Interviewer: The target is a RimJ/RimL family protein N-acetyltransferase from Actinomadura madurae.

Target sequence: MPNKYSVTLTPVTEDDYELLSQWTSSDTWVYASGIQGHTSAADLKAFLARVDDKFLIVCTPDGQPLGMVSWKPTDTPGNYVVGTMIGDAGMWGAGFGLEATILLVGMLFDSKNAHRVEFTCGTFNRRAVENFCAGMITVEGVLRDRYFVDGAYHDALIGSVLRDEYYALRRPSEIVPAADKDAARRLVADFLEKNPIVPRDVPAAAPTATEGQRA

Starting minibinder: MTAAEQISDLLYMKIKMTVRKEGRNGPTADQIADRVLEKNPDVGGDLRELIRQVAEEALAEWRAAQ

The predicted pose of the binder on its target:
């Protein structure tokens, strides 16, 4: 019998900002980010509307919010920085954070054409360190004294997952059956053979990489 | 239907991640299954056998790629 995912990722709705404000003002946020926050729901909404970071709510299958995930593109195409936070400390240890992270990473590779997904975690965060060691992430280094928590400096781990490493872990997917893809490609090829696209004349100064070739 | 097709995508990936992390230690498929399930000891024997079978395949793939 297949084991189901225990969480889903859903869009942030207007009703979620009060809960996000509570989570980001809590000790949970310190453990997730190394930053003490005290931000009202209104200020948080305004802040999230201005940043490049994107957010999704982590929910149980019956829709109960558990936390959030985030991603941010960098200046390098296909590179993303991600984060995961489970809002209630009583919910830690059930694997929800790891499951949410895996769903987010899958979305980035499958739908955003990611090449590299980057993670950091504070070495004060036992759960995040366990996730770093779970086998998906290549640990690339230690960022010395990266966080200040409980009156002391702490290192962080930095790591990443590359596209080919992710797909080596993923079972093959055929949401669109291979036979249907092949049949559709043949129909297009047959149509274009019978109905050639007439190229527009190209000025002599700039030939294109695809000029003069089609199969 | 294969064992891999009978388990969730997340569980399949967890098995593959565990093999990637532990494979150099020379584990058996049973040892991988035990590691995958260490925080879920109550899993029934049928599901554990599916996990062991997927782990056996994943170990073989990992060893061939080394």
């Amino acid at each position: 019998m297949p084991n189901k995912y225990s969480v889903t990722l859903t869009p942030v709705t207007e009703d979620d900002y009060e809960l996000l404000s509570q989570w980001t003002s809590s000790d949970t946020w310190v453990y997730a980010s190394g930053i003490q926050g005290h931000t009202s729901a209104a200020d948080l909404k305004a802040f999230l509307a201005r940043v490049d970071d994107k957010f999704l709510i982590v929910c149980t299958p019956d829709g109960q919010p558990l936390g959030m995930v985030s991603w941010k593109p960098t200046d390098t195409p296909g590179n993303y920085v991600v984060g995961t936070m489970i809002g209630d400390a009583g919910m830690w240890g059930a694997g929800f954070g790891l499951e949410a992270t895996i769903l987010l990473v899958g979305m980035l590779f499958d739908s955003k054409n990611a090449h590299r997904v980057e993670f950091t975690c504070g070495t004060f965060n036992r759960r995040a360190v366990e996730n770093f060691c779970a086998g998906m992430i290549t640990v690339e280094g230690v960022l010395r004294d990266r966080y200040f928590v409980d009156g002391a400096y702490h290192d962080a781990l930095i790591g990443s997952v590359l596209r080919d490493e992710y797909y080596a872990l993923r079972r093959p997917s055929e949401i669109v059956p291979a036979a249907d893809k092949d049949a559709a490609r043949r129909l297009v090829a047959d149509f274009l053979e019978k109905n050639p696209i007439v190229p527009r004349d190209v000025p002599a100064a700039a030939p294109t990489a695809t000029e003069g070739q089609r199969a | 239907m294969t064992a891999a097709e009978q388990i969730s995508d997340l569980l399949y990936m967890k098995i593959k991640m565990t093999v990637r992390k532990e494979g150099r230690n020379g584990p058996t498929a049973d040892q991988i299954a035990d590691r995958v399930l260490e925080k879920n000891p109550d899993v029934g024997g049928d599901l554990r056998e599916l996990i062991r079978q997927v782990a056996e395949e994943a170990l073989a793939e990992w060893r061939a790629a080394q």

Designer: Every structure and binding outcome here is a prediction, with no measurement behind it.

Interviewer: What does Lys16→Phe do in the binder's first helix?

Designer: The starting design has no reliable placement on the target, so Lys16 has no known partners. The variant ranks lower. It is also unplaced, leaving no contacts to explain why.

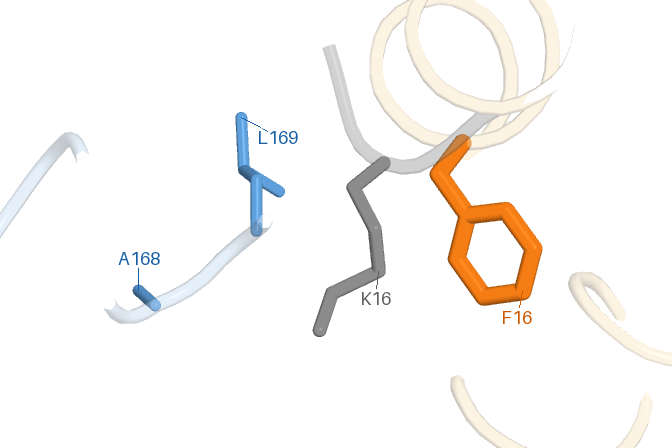
Lys16→Phe near target Ala168 and Leu169, with old side chains gray, new ones orange and target residues blue. Each close-up shows one of several predicted models, with close polar atoms joined by dashes; a bond that most other predictions lack is treated as absent in the text.

Interviewer: And next door, Met17→Lys?

Designer: Met17 likewise has no assignable contacts. The change is predicted to be harmful, and the added charge brings no dependable pose.

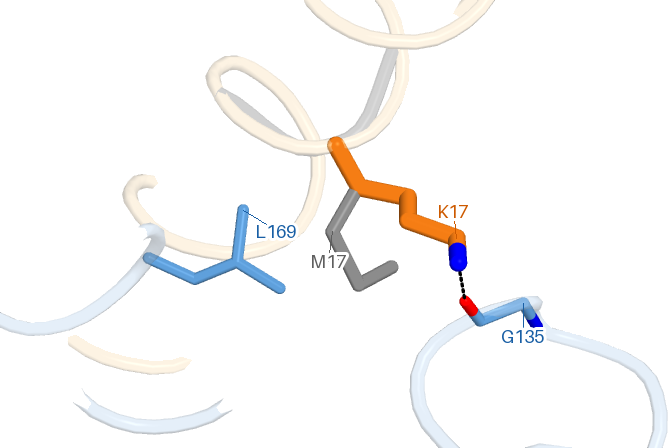
Met17→Lys near target Gly135 and Leu169, with the old binder overlaid on the new pose.

Interviewer: What about Leu10→Tyr/Tyr12→Asn in that helix?

Designer: Neither original residue has established partners. This pair ranks lower, with the docking still uncertain and the two effects inseparable.

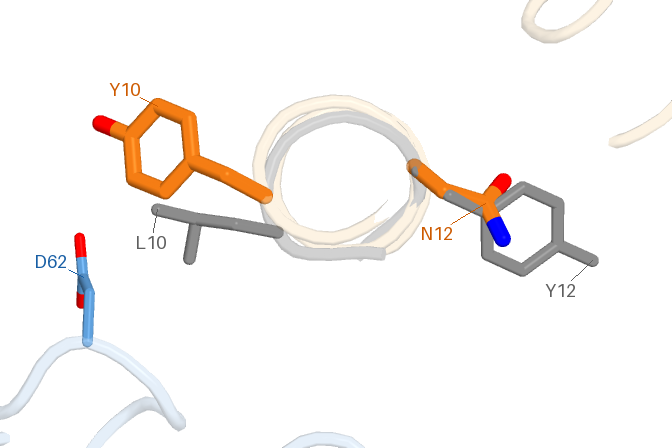
Leu10→Tyr/Tyr12→Asn near target Asp62, with the old binder overlaid on the new pose.

Interviewer: Suppose we take Tyr12→Met alone?

Designer: It swaps a ring with unknown contacts for a flexible chain. Predicted binding is weaker, and no trustworthy pose shows why.

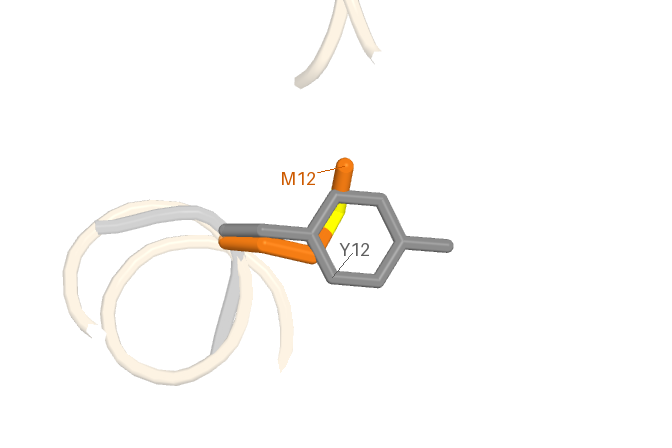
Tyr12→Met, with the old binder overlaid on the new pose and no target residue close enough to draw.

Interviewer: How does Met13→Gln fare?

Designer: Met13, another helix residue without known partners, turns polar. The variant ranks lower and remains unplaced, so the starting design stays the parent.

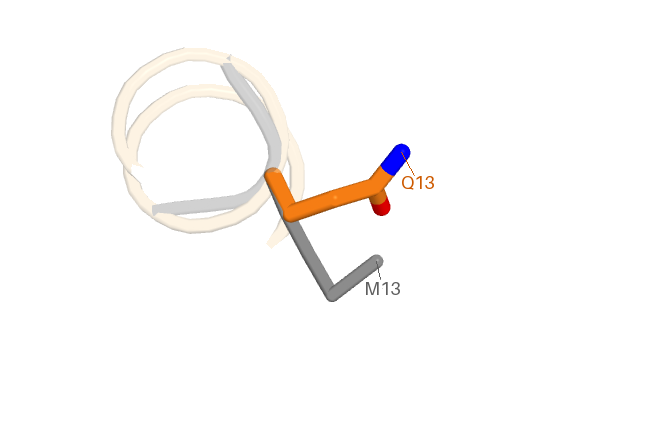
Met13→Gln, with the old binder overlaid on the new pose and no target residue close enough to draw.

Interviewer: What about Ile7→Gln, in the loop before that helix?

Designer: Ile7 has no defined contacts either. This variant is predicted to bind much more tightly and becomes the parent. A credible pose appears, with Gln7 against target Pro2 and the first helix lying across target Ile102, Met136 and Leu169. The Pro2 contact alone hardly explains so large a gain.

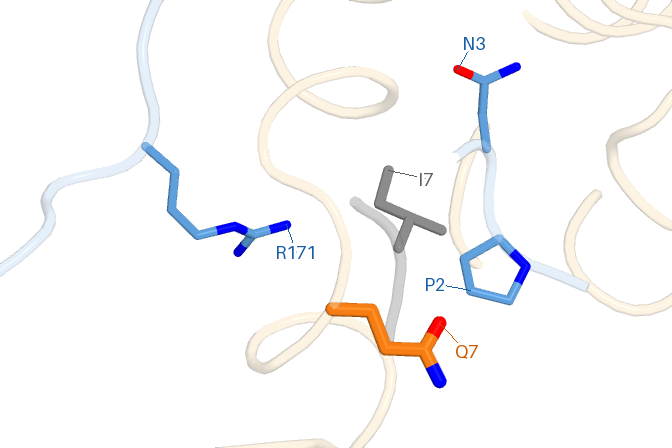
Ile7→Gln with target Pro2, Asn3 and Arg171.

Interviewer: From that parent, Ser8→His/Leu11→Ile?

Designer: Ser8, in the loop, grazes target Asn3, and Leu11, in the helix, rests against it. The variant ranks far lower. The pose becomes unreliable; histidine may crowd the site, or branched isoleucine may suit the helix less well.

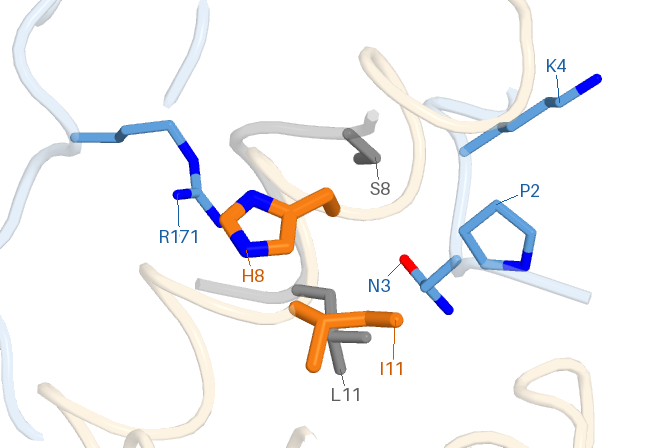
Ser8→His/Leu11→Ile overlaid on the parent's pose, with target Pro2, Asn3, Lys4 and Arg171.

Interviewer: And Met13→Lys?

Designer: Met13 nestles among target Ile102, Met136, Tyr166 and Leu169. Lysine is predicted to be very harmful. No convincing pose survives, probably because burying a charge in this oily patch is costly.

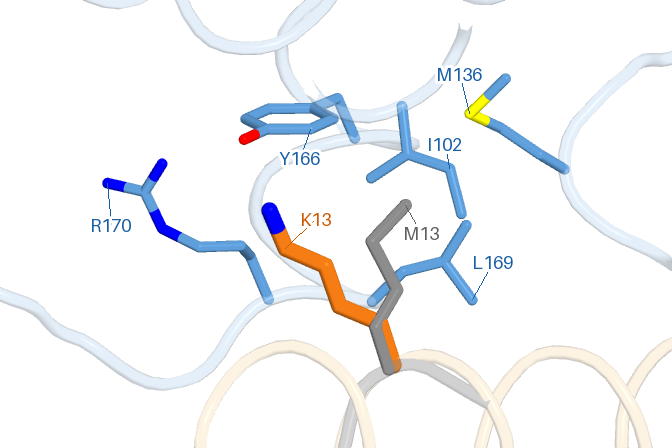
Met13→Lys overlaid on the parent's pose, with target Ile102, Met136, Tyr166, Leu169 and Arg170.

Interviewer: What happens with Leu10→Asn?

Designer: Leu10 lies against target Asn3, Lys4, Tyr5 and Glu99. Predicted binding is much weaker. The binder loses its placement, perhaps because polar asparagine cannot match leucine's packing and favors helices less.

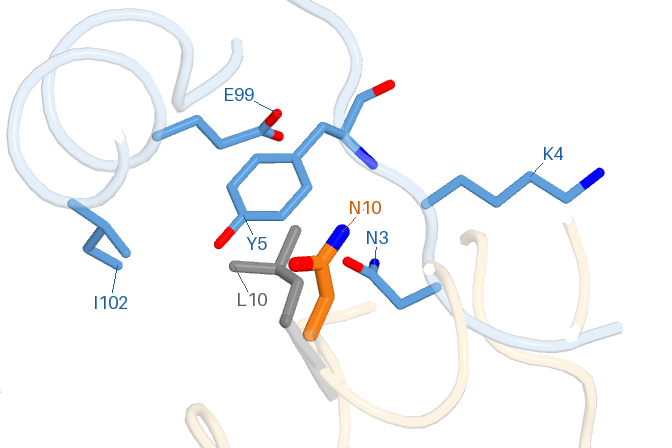
Leu10→Asn overlaid on the parent's pose, with target Asn3, Lys4, Tyr5, Glu99 and Ile102.

Interviewer: How about Lys16→Tyr/Val43→Trp?

Designer: Lys16 hydrogen-bonds to the backbone of target Ala168 and leans on Leu169, while Val43, in a binder loop, touches target Asn3. Together the changes rank far lower, with no secure pose. Either ring could be too bulky, though the earlier Lys16→Phe result also argues against an aromatic at 16.

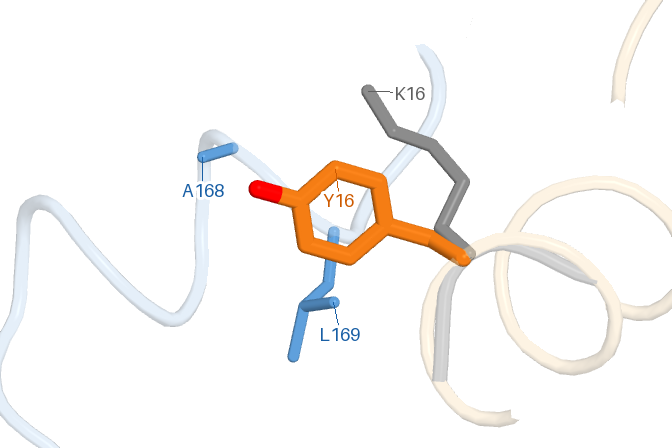
Lys16→Tyr overlaid on the parent's pose, with target Ala168 and Leu169.

Interviewer: And Gln7→Val/Met13→Phe?

Designer: Gln7 touches target Pro2, and Met13 occupies the oily patch. This variant ranks higher and is the new parent. Phe13 keeps methionine's partners and adds target Arg170, while Val7 and Ala4 make backbone hydrogen bonds to target Arg171. Binder Leu10, Asp42 and Val43 let go of target Asn3, and binder Lys39 nears the similarly charged target Arg127. The ring may fill the patch better, but neither change can take sole credit.

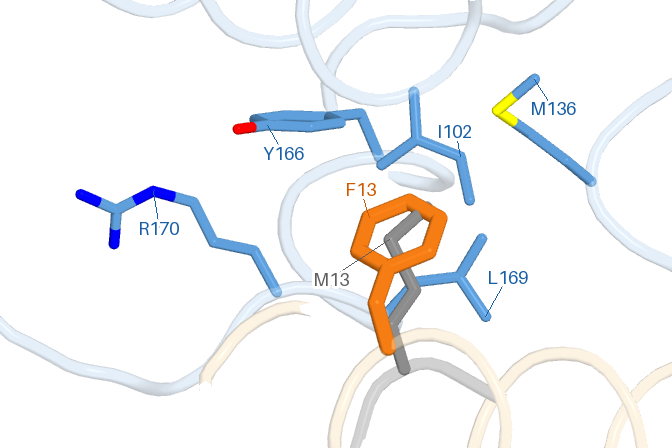
Gln7→Val/Met13→Phe, shown at position 13 with target Ile102, Met136, Tyr166, Leu169 and Arg170.

Interviewer: What does Asp9→His/Leu10→Phe do?

Designer: In the helix, Asp9 forms a salt bridge with target Arg171, and Leu10 now contacts target Tyr5, Glu99, Ile102 and Leu103. The pair is predicted to be very harmful. The docking turns uncertain, which could reflect the lost negative charge, an oversized ring, or both.

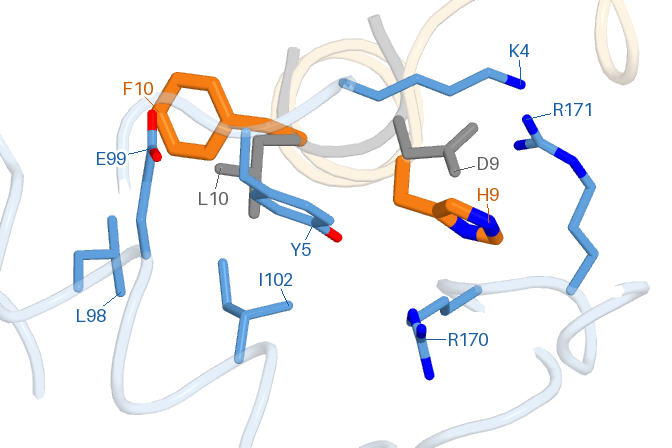
Asp9→His/Leu10→Phe with target Lys4, Tyr5, Leu98, Glu99, Ile102, Arg170 and Arg171.

Interviewer: And Arg20→Lys, farther along the helix?

Designer: Arg20 hydrogen-bonds to target Thr138 and the backbones of Gly135 and Met136, forms a salt bridge with Glu165, and lies against Leu169. Lysine ranks far lower. It leaves no reliable pose despite keeping the charge, suggesting that this network needs arginine's broad, flat group of hydrogen-bond donors.

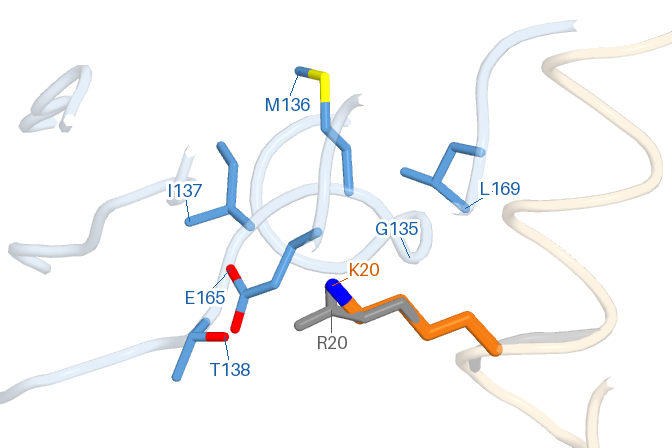
Arg20→Lys overlaid on the parent's pose, with target Gly135, Met136, Ile137, Thr138, Glu165 and Leu169.

Interviewer: What about Asp9→Glu?

Designer: This lengthens the acid paired with target Arg171. The variant is predicted to bind much more weakly. Glu9 bridges both Arg170 and Arg171, but binder Ser8 loses its backbone hydrogen bond to Arg171, and binder Met17 and Lys21 leave target Leu98 and Ala134, respectively. The extra length may push the helix out of position.

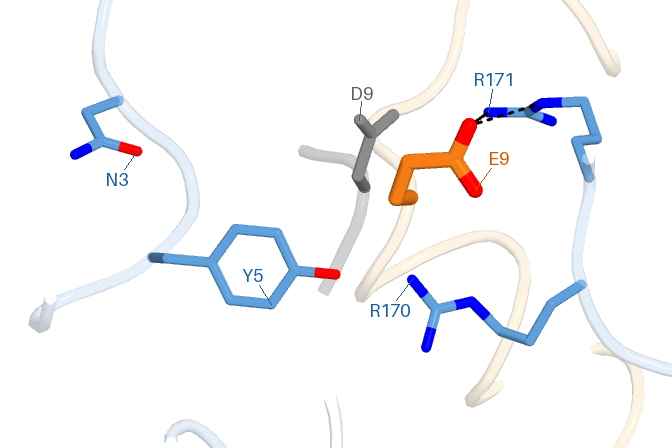
Asp9→Glu with target Asn3, Tyr5, Arg170 and Arg171.

Interviewer: And Met17→Ser?

Designer: Met17 spreads over target Leu98, Ile102, Ala134, Gly135, Met136 and Leu169. Serine ranks far lower. It reaches only Gly135, probably leaving a hydrophobic hollow unfilled, and a new hydrogen bond from binder Lys21 to the backbone of target Cys133 does not appear to compensate.

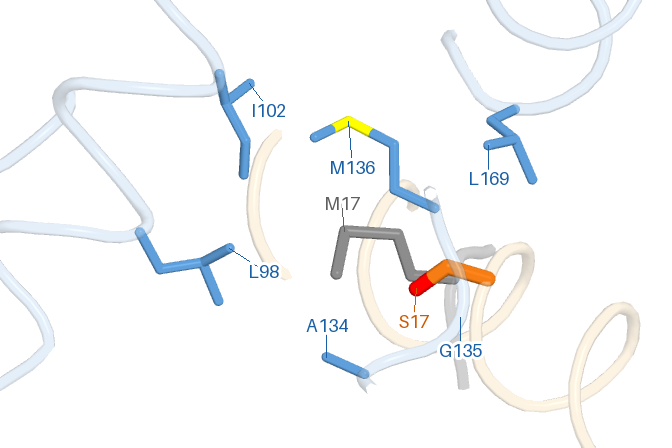
Met17→Ser with target Leu98, Ile102, Ala134, Gly135, Met136 and Leu169.

Interviewer: What comes of Gly23→Ala?

Designer: Gly23 sits in the first helix without lasting target contact. The change is predicted to be helpful and is carried forward. Ala23 also stays clear of the target, so it may work by steadying the helix. The close approach of binder Lys39 to target Arg127 disappears too, possibly easing repulsion.

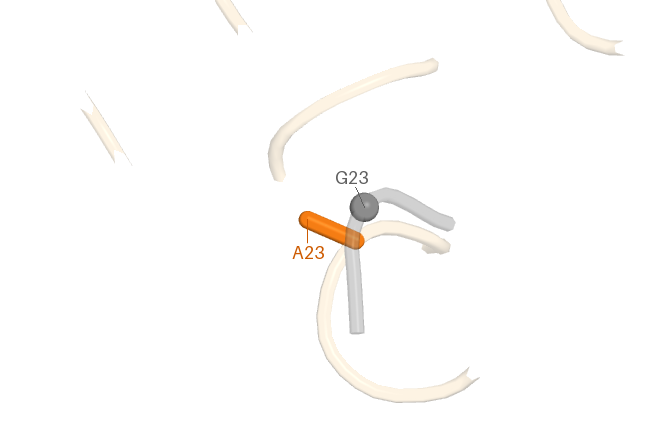
Gly23→Ala, with no target residue close enough to draw.

Interviewer: And Lys16→Arg?

Designer: Lys16 still bonds to the backbone of target Ala168 and touches Leu169. Arginine is predicted to be harmless, ranking about level, so the parent stays. It preserves both contacts, although binder Ser8 slips off target Pro2. Either long, basic side chain seems to serve.

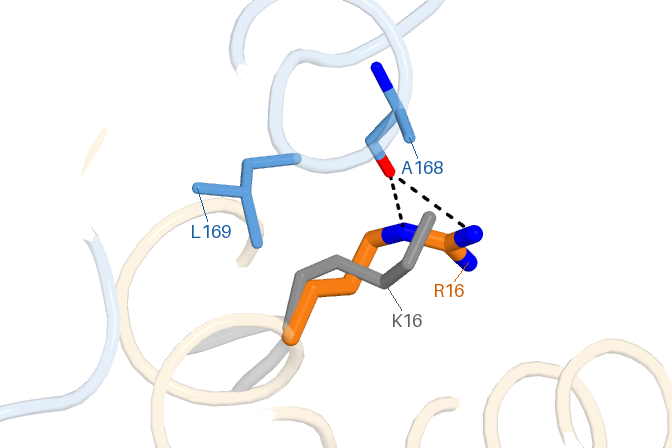
Lys16→Arg with target Ala168 and Leu169.

Interviewer: Which design is best overall?

Designer: The one carrying Ile7→Val/Met13→Phe/Gly23→Ala, which ranks far higher than the start and has a confidently predicted interface.

Its sequence is: MTAAEQVSDLLYFKIKMTVRKEARNGPTADQIADRVLEKNPDVGGDLRELIRQVAEEALAEWRAAQ

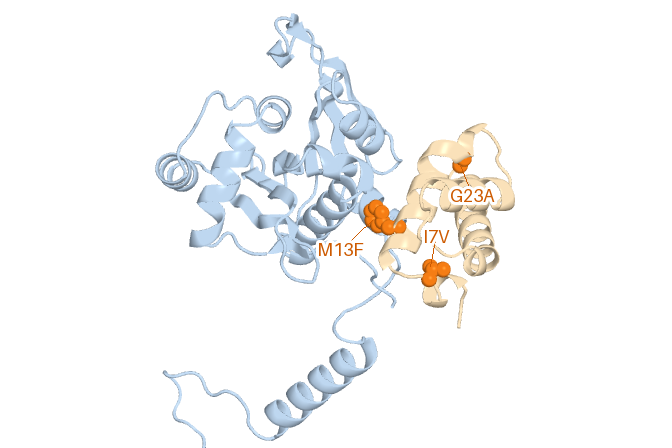
The final complex, with the target pale blue, the binder pale orange and side chains that differ from the start as orange spheres.

Interviewer: So what does this target want from a binder?

Designer: The predictions favor a helix presenting large hydrophobic side chains, Phe13 and Met17, to the target patch around Leu98, Ile102, Met136 and Leu169, with Leu10 against Tyr5 and Glu99. Around that core, they favor the short acid Asp9 for target Arg171, arginine at 20 for Glu165, Thr138 and the nearby backbone, and lysine or arginine at 16 for the Ala168 backbone. Binder Tyr12 rests against target Arg170 and Arg171, the loop containing Val7 offers backbone hydrogen bonds to Arg171, and alanine beats glycine at 23.

They disfavor polar or charged replacements at 10, 13 and 17, and probably rings at 10 and 16. At 9 and 20, avoid even swaps that keep the charge, since length and shape appear to matter as well.